# Redesigning a minibinder against a bacterial response regulator

A tryptophan stands out from one helix of the target, a bacterial response regulator transcription factor, amid a site of hydrophobic, polar and charged side chains. All structures here are computed, and each reported effect is a model's estimate of the interface, with nothing measured.

Target sequence: MFSLGTNAGIGLTIDTGKSASILLVEDDVDIALVMESWLRSQRYSVQVAKSGEEALQILQDSRFDILILDWMLPGLSGLQVCQHARREGDNCLIIMLTNKAHVAEKEIALDAGADDYLTKPFNLRELSARLRALLRRPKLFRGFTYQIKDLILDCSKFTVQKGGVDVPLLPREFALLEFLMRNADVVFSPEEILNNVWASEAQASPDTIRTYIKKLRRKLDTPGRLSMFRTVHSVGYCLDSDNV

Starting binder: GMTPAQKERQEFLLNLNDEAIENQAEIHKYFKGVYKDAKEDLAEYEEKVKSGELPYSEEYYQQLKDDVKYGKIDVKNSGAELEFLKKLYEKNAN

Predicted structure:
């Protein structure tokens, strides 16, 4: 039962639609606001702490999937927050933000229990790539044929049938359908779909996904019935196996 | 006069802010498309039910109406965030 069950969580793929949670520890208000906006746009649940002391208070009562810790905080440093979390047995993923790429600082952060580090200046896409890498789980076996009710996709022949009738799909439409069928009932944002189906390709945007979902609906949905490609408001799309 | 540290912070922040603005503009465009499609789908269904081409389904009709309602909210919210980031950029560029 994978449709509503818990899958391995990654920041772009969420078990039951739940976002990965982040505590961002950053004392610069405007930097924190920009990073918070970005991380929320990437479908993370974000809480901000403005000091190391505030971070430790929050950690007493809450657990997070990821801590993003600025090393240079007034008072209690990000390194000290990292050390405290590890001493308390917190197994969250920790990425340290540092001002310098000194080998000694990187070694110190990793020895304190950080899982990764990122030197300033960085860009937001670099941060996101490192968060995805930290959260990544291996995908399990990919099948050669997927079937949900009367929708049959054959990966070896690149063919699709709905109700026993061949439905011609363009290569990108096929790839999108394969991804959604392989992950039936799991909700993905347009950006998550881009990263999985349009990986490394330059000119695709979230609007590209909207267009391709529209094309798939036109080719595969039954008119007047709920779409098998369900829009999840403010989030993205899933293949709803009940509506196939 | 900014110190070298203050200038370095400003440059870092403005670069991050620019990147966030670009991303949010694409998100806003995306939601505008979703809203437009939702409105078209609702209108098309209403027309086809009125003409007799399709049977009426209360569940489907309600879903189409919800798609329009939440599509509009998503456009508003994504647009407000874009404007917030632009104002933040202007604040720190000066």
């Amino acid at each position: 039962m994978f449709s509503l069950g818990t899958n391995a969580g990654i920041g772009l793929t969420i078990d039951t639609g739940k976002s990965a949670s982040i505590l961002l520890v950053e004392d610069d208000v405007d930097i924190a606001l920009v990073m918070e906006s970005w991380l929320r746009s990437q479908r993370y649940s974000v809480q901000v702490a403005k000091s190391g002391e505030e971070a430790l208070q929050i950690l007493q009562d809450s657990r997070f999937d990821i801590l993003i810790l600025d090393w240079m905080l007034p008072g209690l440093s990000g390194l000290q927050v990292c050390q405290h979390a590890r001493r308390e047995g917190d197994n969250c993923l920790i990425i340290m933000l540092t001002n310098k790429a000194h080998v000694a600082e990187k070694e110190i952060a990793l020895d304190a229990g950080a899982d990764d580090y990122l030197t300033k200046p960085f860009n937001l896409r670099e941060l996101s790539a490192r968060l995805r890498a930290l959260l990544r789980r291996p995908k399990l076996f990919r099948g050669f044929t997927y079937q949900i009710k009367d929708l049959i996709l054959d990966c070896s022949k690149f063919t699709v049938q709905k109700g026993g009738v061949d439905v011609p799909l363009l290569p990108r439409e096929f790839a999108l359908l394969e991804f959604l069928m392989r992950n039936a009932d799991v909700v993905f944002s347009p950006e998550e779909i881009l990263n999985n189906v349009w990986a490394s390709e330059a000119q695709a945007s979230p609007d590209t996904i909207r267009t391709y979902i529209k094309k798939l609906r036109r080719k595969l949905d039954t008119p007047g019935r709920l779409s098998m490609f369900r829009t999840v408001h403010s989030v993205g799309y899933c293949l709803d196996s009940d509506n196939v | 006069g900014m110190t070298p540290a203050q200038k370095e912070r400003q440059e870092f922040l403005l670069n991050l802010n620019d990147e966030a603005i670009e991303n949010q503009a694409e998100i806003h465009k995306y939601f505008k498309g979703v809203y437009k499609d939702a409105k078209e789908d609702l209108a098309e269904y209403e027309e086809k039910v009125k003409s007799g081409e399709l049977p009426y389904s209360e569940e489907y009709y309600q879903q189409l109406k919800d798609d329009v309602k939440y599509g509009k909210i998503d456009v508003k919210n994504s647009g407000a965030e874009l404007e917030f980031l632009k104002k933040l950029y202007e604040k720190n560029a000066n």

The binder has two helices joined by a loop. Each design is made from the running best, initially the starting binder, and compared with it.

## Design 1: L13→I

L13→I is likely a wash for predicted binding. In the binder's first helix, isoleucine rests against target D30 and I31 just as leucine does, suggesting that either shape of this medium-sized hydrophobic side chain fits. The running best keeps L13.

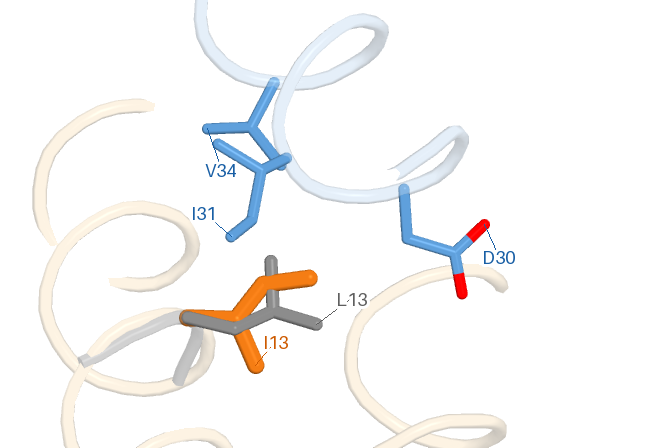
L13→I beside target D30, I31 and V34, with the old side chain gray, the new one orange and target residues blue. Throughout, dashed lines are the polar contacts of just the one model drawn; the text counts only contacts that most of the models share.

## Design 2: E22→D

With E22→D introduced, predicted affinity holds steady. Neither acid makes a lasting target contact from this first-helix position, so shortening the side chain has little to disturb. E22 stays.

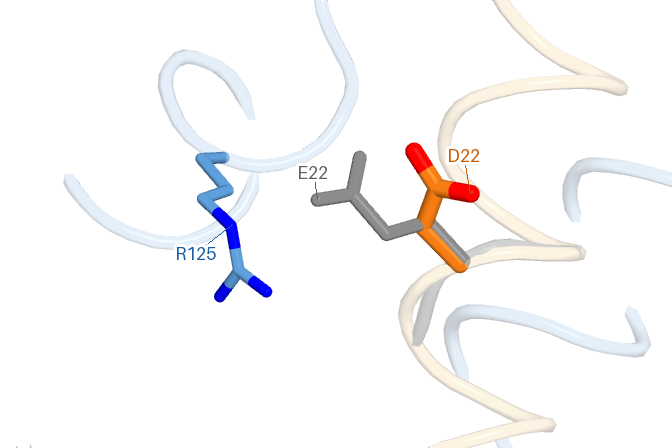
E22→D near target R125.

## Design 3: F12→V and L54→A

The variant with F12→V and L54→A, modelled with the target, seems a weaker binder. The binder's F12 ring lies against target I31 and the K120, P121 and F122 loop, whereas valine only grazes I31. In the binder's loop, alanine gives up leucine's contact with target P223. Binder E19 also stops packing against target R125. Lost packing plausibly explains the decline, though this design cannot apportion it. Neither change is kept.

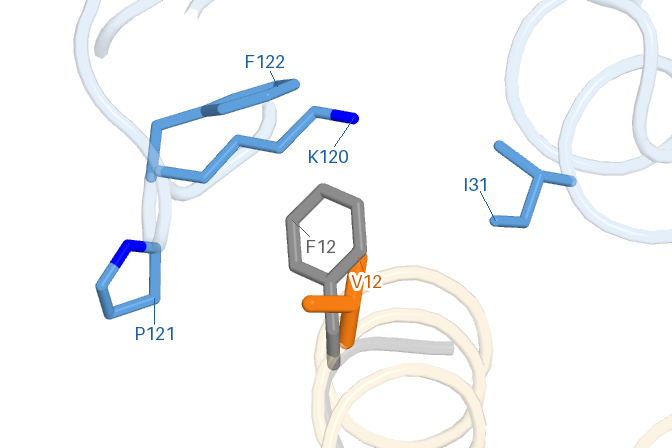
F12→V with target I31, K120, P121 and F122.

## Design 4: Y60→F and N92→Q

Making Y60→F and N92→Q, both in the second helix, would probably compromise predicted binding. Phenylalanine retains tyrosine's contacts with target G224, R225 and L226, and glutamine keeps the hydrogen bond to target D30 while adding packing there. Elsewhere, binder K91 loses its salt bridge to D30, and packing on target S37 and S41 gives way to contacts with target F2. These indirect effects may be the cost. Both changes are dropped.

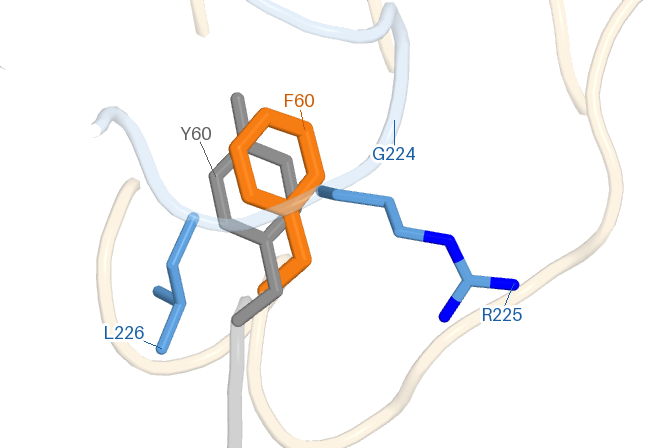
Y60→F with target G224, R225 and L226.

## Design 5: N17→E and D74→E

The predicted outcome of N17→E with D74→E is a loss of binding. Binder E17 still touches target V34, but puts a charge against a hydrophobic side chain, which is generally costly. In the second helix, E74 keeps a hydrogen bond to the backbone of target S234 and trades packing for a further bond to that serine. Binder N92 loses its hydrogen bond to target D30. The cause is not isolated, and neither change stays.

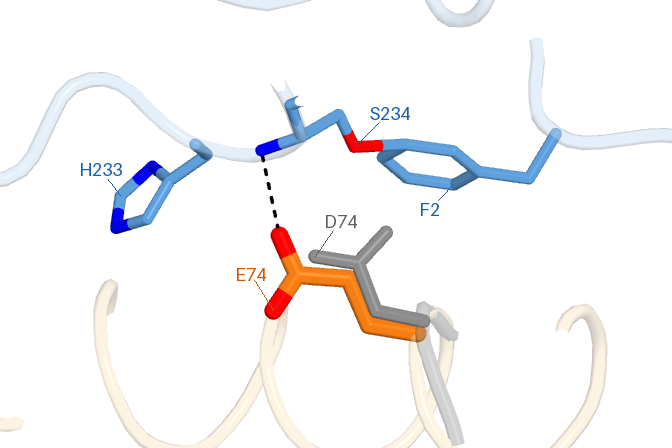
D74→E with target F2, H233 and S234.

## Design 6: N17→L

N17→L is likely an improvement in predicted binding. Leucine meets target V34 as asparagine does, and neighbouring binder L16 now reaches V34 too, although binder L85 leaves target S37. Covering a valine with hydrocarbon probably works better than covering it with an amide that must shed water. This becomes the running best.

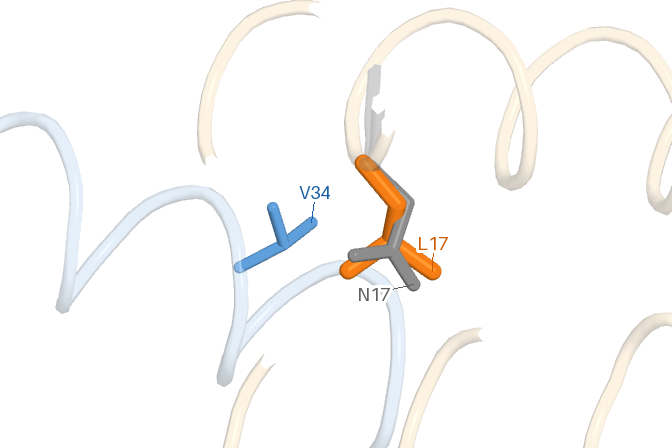
N17→L beside target V34.

## Design 7: E26→K, V49→T and D67→S

With E26→K, V49→T and D67→S introduced, predicted affinity rises. The contacts do not explain why. In the first helix, K26 brings a positive charge near target R125, normally unfavourable, where glutamate has no steady partner. Position 49 stays clear of the target, and second-helix S67 only brushes target H233, against which aspartate packs. All three changes enter the running best, with the credit unassigned.

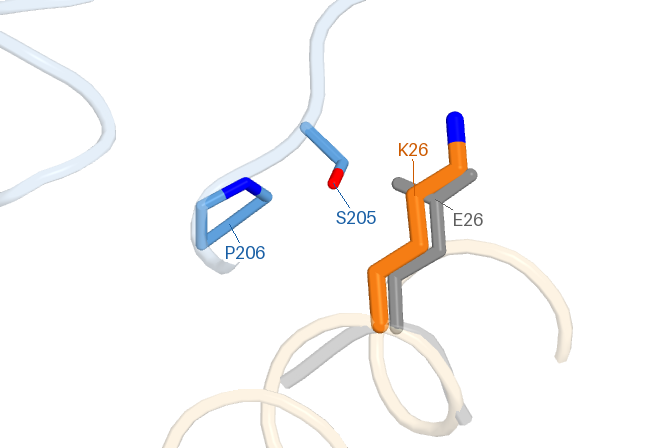
E26→K with target S205 and P206.

## Design 8: E19→D

The E19→D variant appears, in the modelled complex, to bind more weakly. From the first helix, glutamate lies along target N123, L124 and R125, hydrogen bonds to the backbone of L124 and R125, and forms a salt bridge with R125. Aspartate keeps only the packing and backbone bond at L124, and the pose shifts. The charge is unchanged, so the missing methylene's reach seems to matter. E19 stays.

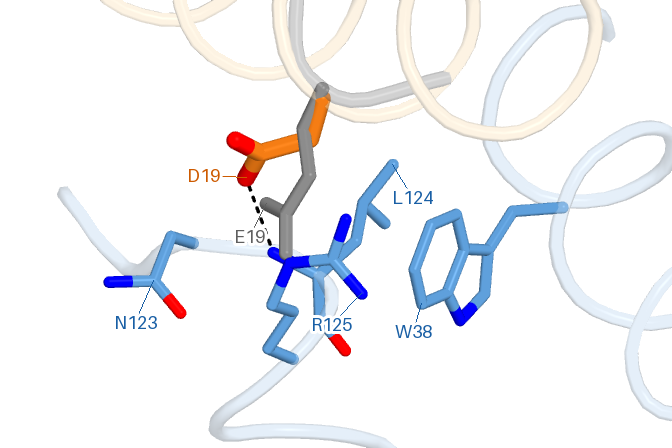
E19→D with target W38, N123, L124 and R125, the old binder laid onto the new pose.

## Design 9: L17→Y, E59→H and Y60→F

If L17→Y, E59→H and Y60→F were made, predicted binding would probably suffer. Tyrosine keeps the contact with target V34 and hydrogen bonds to the backbone of target D30. Around D30, binder R9 gains a salt bridge, but L88 loses its packing and N92 trades its hydrogen bond for simple contact. Position 59 has no steady partner either way, and F60 keeps target L226 while losing R225. The larger ring at 17 may disturb the D30 region. None of the changes is kept.

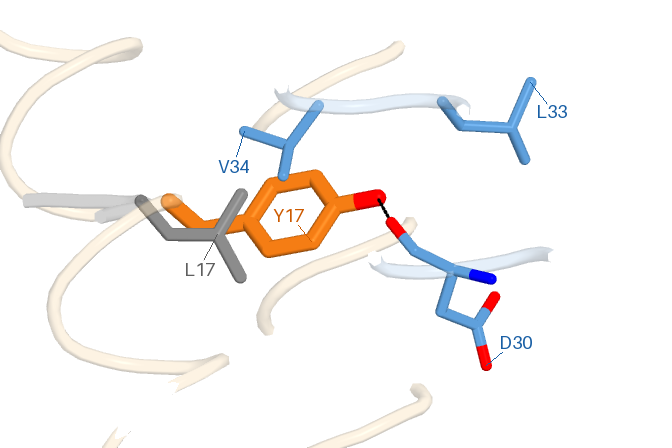
L17→Y with target D30, L33 and V34.

## Design 10: L17→Y and F84→Y

The computed outcome of L17→Y with F84→Y is a large loss of binding. Y17 makes the same contacts as before, and the same rearrangement appears around target D30. In the second helix, F84 sits against target L33, but tyrosine hardly reaches it, perhaps because its hydroxyl suits that hydrophobic neighbour poorly. Neither change is tested alone, and both are dropped.

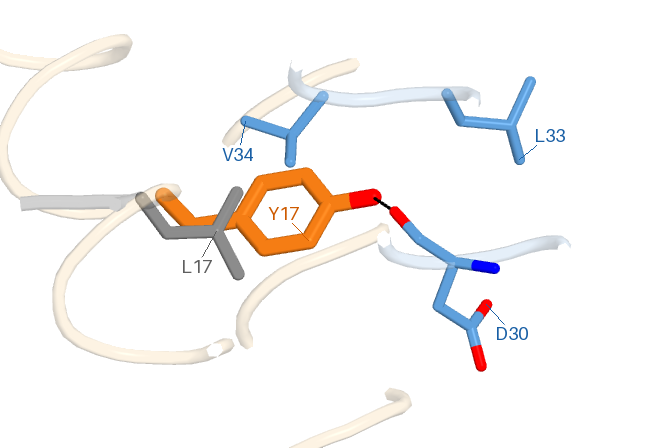
L17→Y, in the design that also carries F84→Y, with target D30, L33 and V34.

## Design 11: R9→N and Y30→V

R9→N with Y30→V likely makes little difference to predicted binding. Asparagine replaces the salt bridge to target D28 with a hydrogen bond. Valine abandons the first-helix tyrosine's packing on target P190, P206, R210 and Y237, along with its hydrogen bond to Y237, and the pose shifts. That so much can go suggests this second patch contributes little, though the shift or N9 could be compensating. The running best is unchanged.

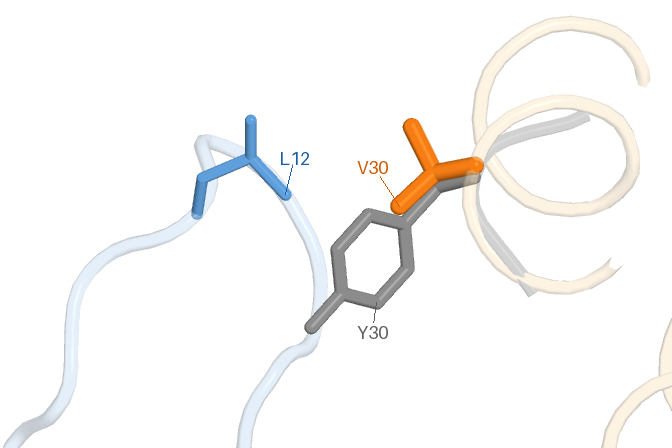
Y30→V with target L12, the old binder laid onto the new pose.

## Design 12: Q6→E

With Q6→E in place, modelled affinity stays about level. Near the start of the first helix, neither side chain has a steady target contact. Binder E19 loses its packing on target R125, but its polar interactions remain. Q6 is retained.

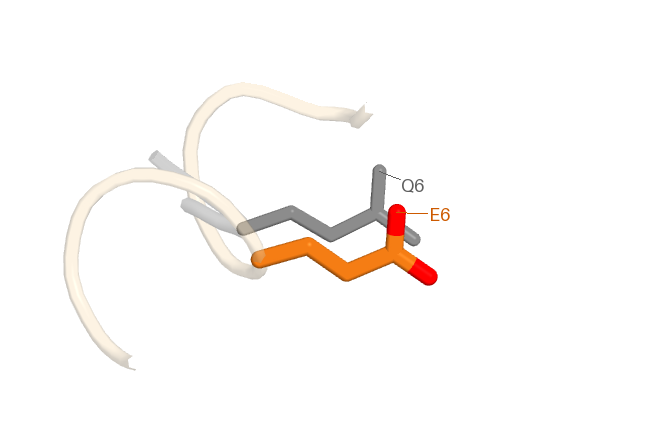
Q6→E, with no target residue close enough to be drawn.

## Design 13: F12→L and Q63→S

Modelled with the target, the variant with F12→L and Q63→S seems a far weaker binder. Leucine still meets target K120, P121 and F122 but no longer reaches I31. In the second helix, position 63 only skims target L226 before and after, while binder E59 gains contact with it. The lost ring is the likelier cause, since phenylalanine spans both helix and loop, but Q63→S cannot be excluded. Both are dropped.

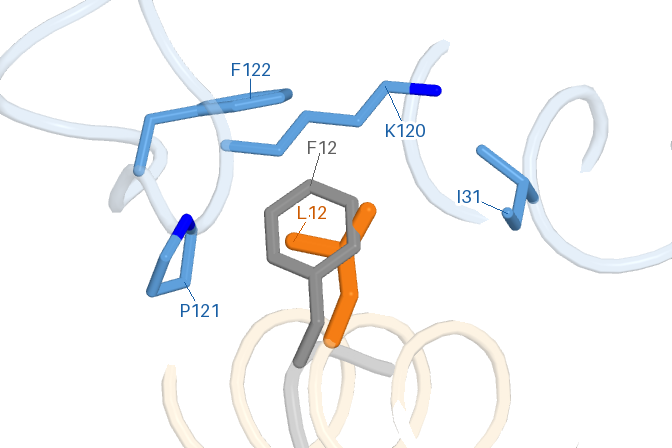
F12→L with target I31, K120, P121 and F122.

## Design 14: L13→F, I27→L and S67→N

Making L13→F, I27→L and S67→N would probably damage predicted binding severely. Each adds contact locally: F13 reaches target V34 as well as D30 and I31, L27 settles against target S41, and N67 packs and hydrogen bonds with target H233. However, binder L16 loses V34, and binder L88 and K91 lose target D30, which gains a salt bridge to R9. Since isoleucine is tolerated at 13, the bulkier ring may be crowding its neighbours, though its effect is not isolated. None is kept.

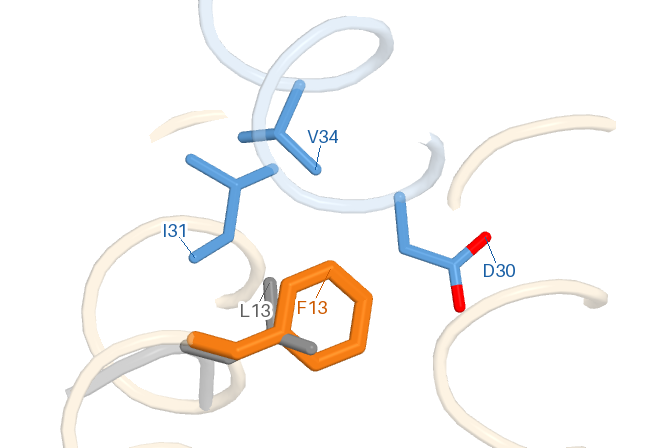
L13→F with target D30, I31 and V34.

## Design 15: K29→R

The predicted outcome of K29→R is no real change in binding. The first-helix lysine only grazes target D207, and arginine has no steady contact, so little seems to be at stake. K29 stays.

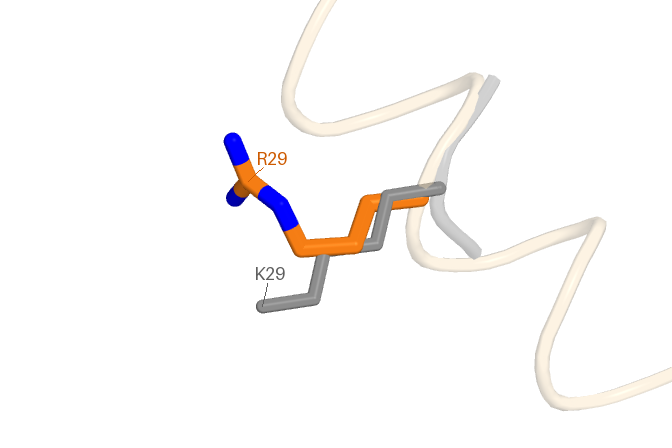
K29→R, the old binder laid onto the new pose, with no target residue close enough to be drawn.

## Design 16: Q24→M and G33→E

Q24→M with G33→E is likely a gain in predicted binding. Methionine, like glutamine, only brushes target S41, and binder E33 lacks even glycine's faint contact with target R210. The pose shifts, and the contacts leave the gain unexplained. Replacing glycine could steady the first helix, but that is conjecture. Both changes join the running best.

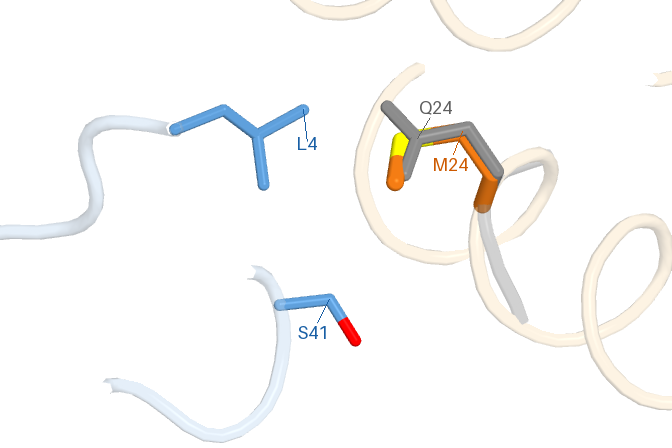
Q24→M with target L4 and S41, the old binder laid onto the new pose.

## Design 17: F12→V

With F12→V introduced alone, predicted affinity falls. Valine makes no steady contact where phenylalanine covers target I31, K120, P121 and F122. The pose shifts, and a new salt bridge from binder R9 to target D30 does not make up the difference. This isolates position 12 and agrees with both earlier designs that shrink it. F12 stays.

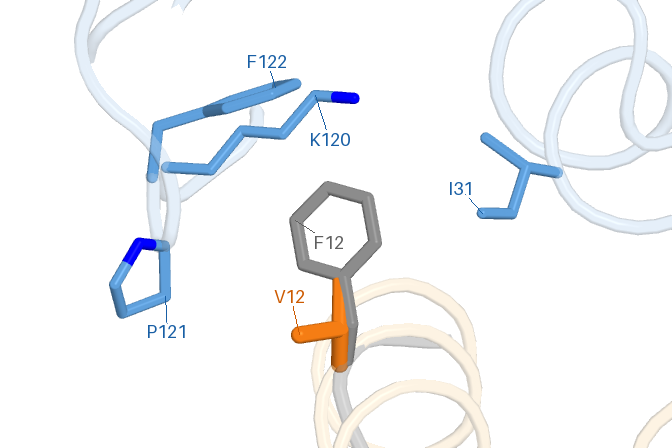
F12→V, as a single change, with target I31, K120, P121 and F122.

## The resulting binder

The best overall is design 16, carrying N17→L, Q24→M, E26→K, G33→E, V49→T and D67→S. It is predicted to bind far better than the starting binder, with a confidently modelled interface.

Final binder: GMTPAQKERQEFLLNLLDEAIENMAKIHKYFKEVYKDAKEDLAEYEEKTKSGELPYSEEYYQQLKDSVKYGKIDVKNSGAELEFLKKLYEKNAN

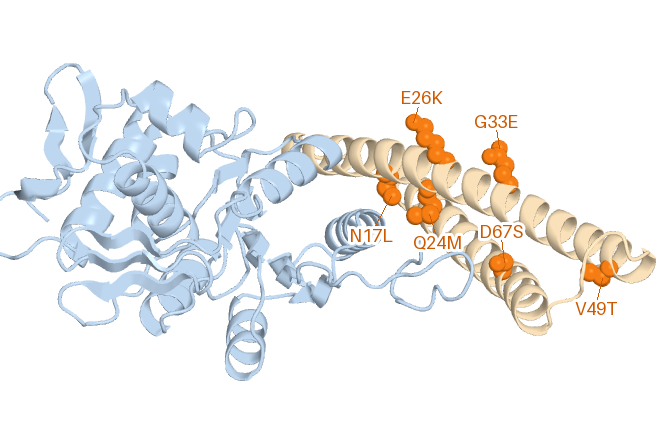
The whole final complex, with the target pale blue, the binder pale orange and side chains that differ from the start as orange spheres.

## What this target wants from a binder

The predictions favor a first helix laid across target residues D28 to S41 and K120 to R125. Binder position 12 does best with phenylalanine, spanning target I31 and the loop at K120 to F122. Position 19 needs glutamate's length to reach target R125 and the adjoining backbone. Leucine is favored at 17, covering target V34 alongside L16, and either leucine or isoleucine suits 13.

Other contacts persist without being tested alone. Binder R9 pairs with target D28, and N23 lies against target W38 while hydrogen bonding to S41. From the second helix, E81 bonds to target S37, F84 covers target L33, and L88, K91 and N92 surround target D30. The starting contacts with target residues from P190 onward are absent from the final interface.

The predictions argue against shortening binder positions 12 or 19. With less certainty, since these changes come only in combinations, they disfavor glutamate at 17, aromatic rings at 13 or 17, and tyrosine at 84. Added contacts are no guarantee of a predicted gain, particularly when they accompany the loss of the second helix's hold on target D30.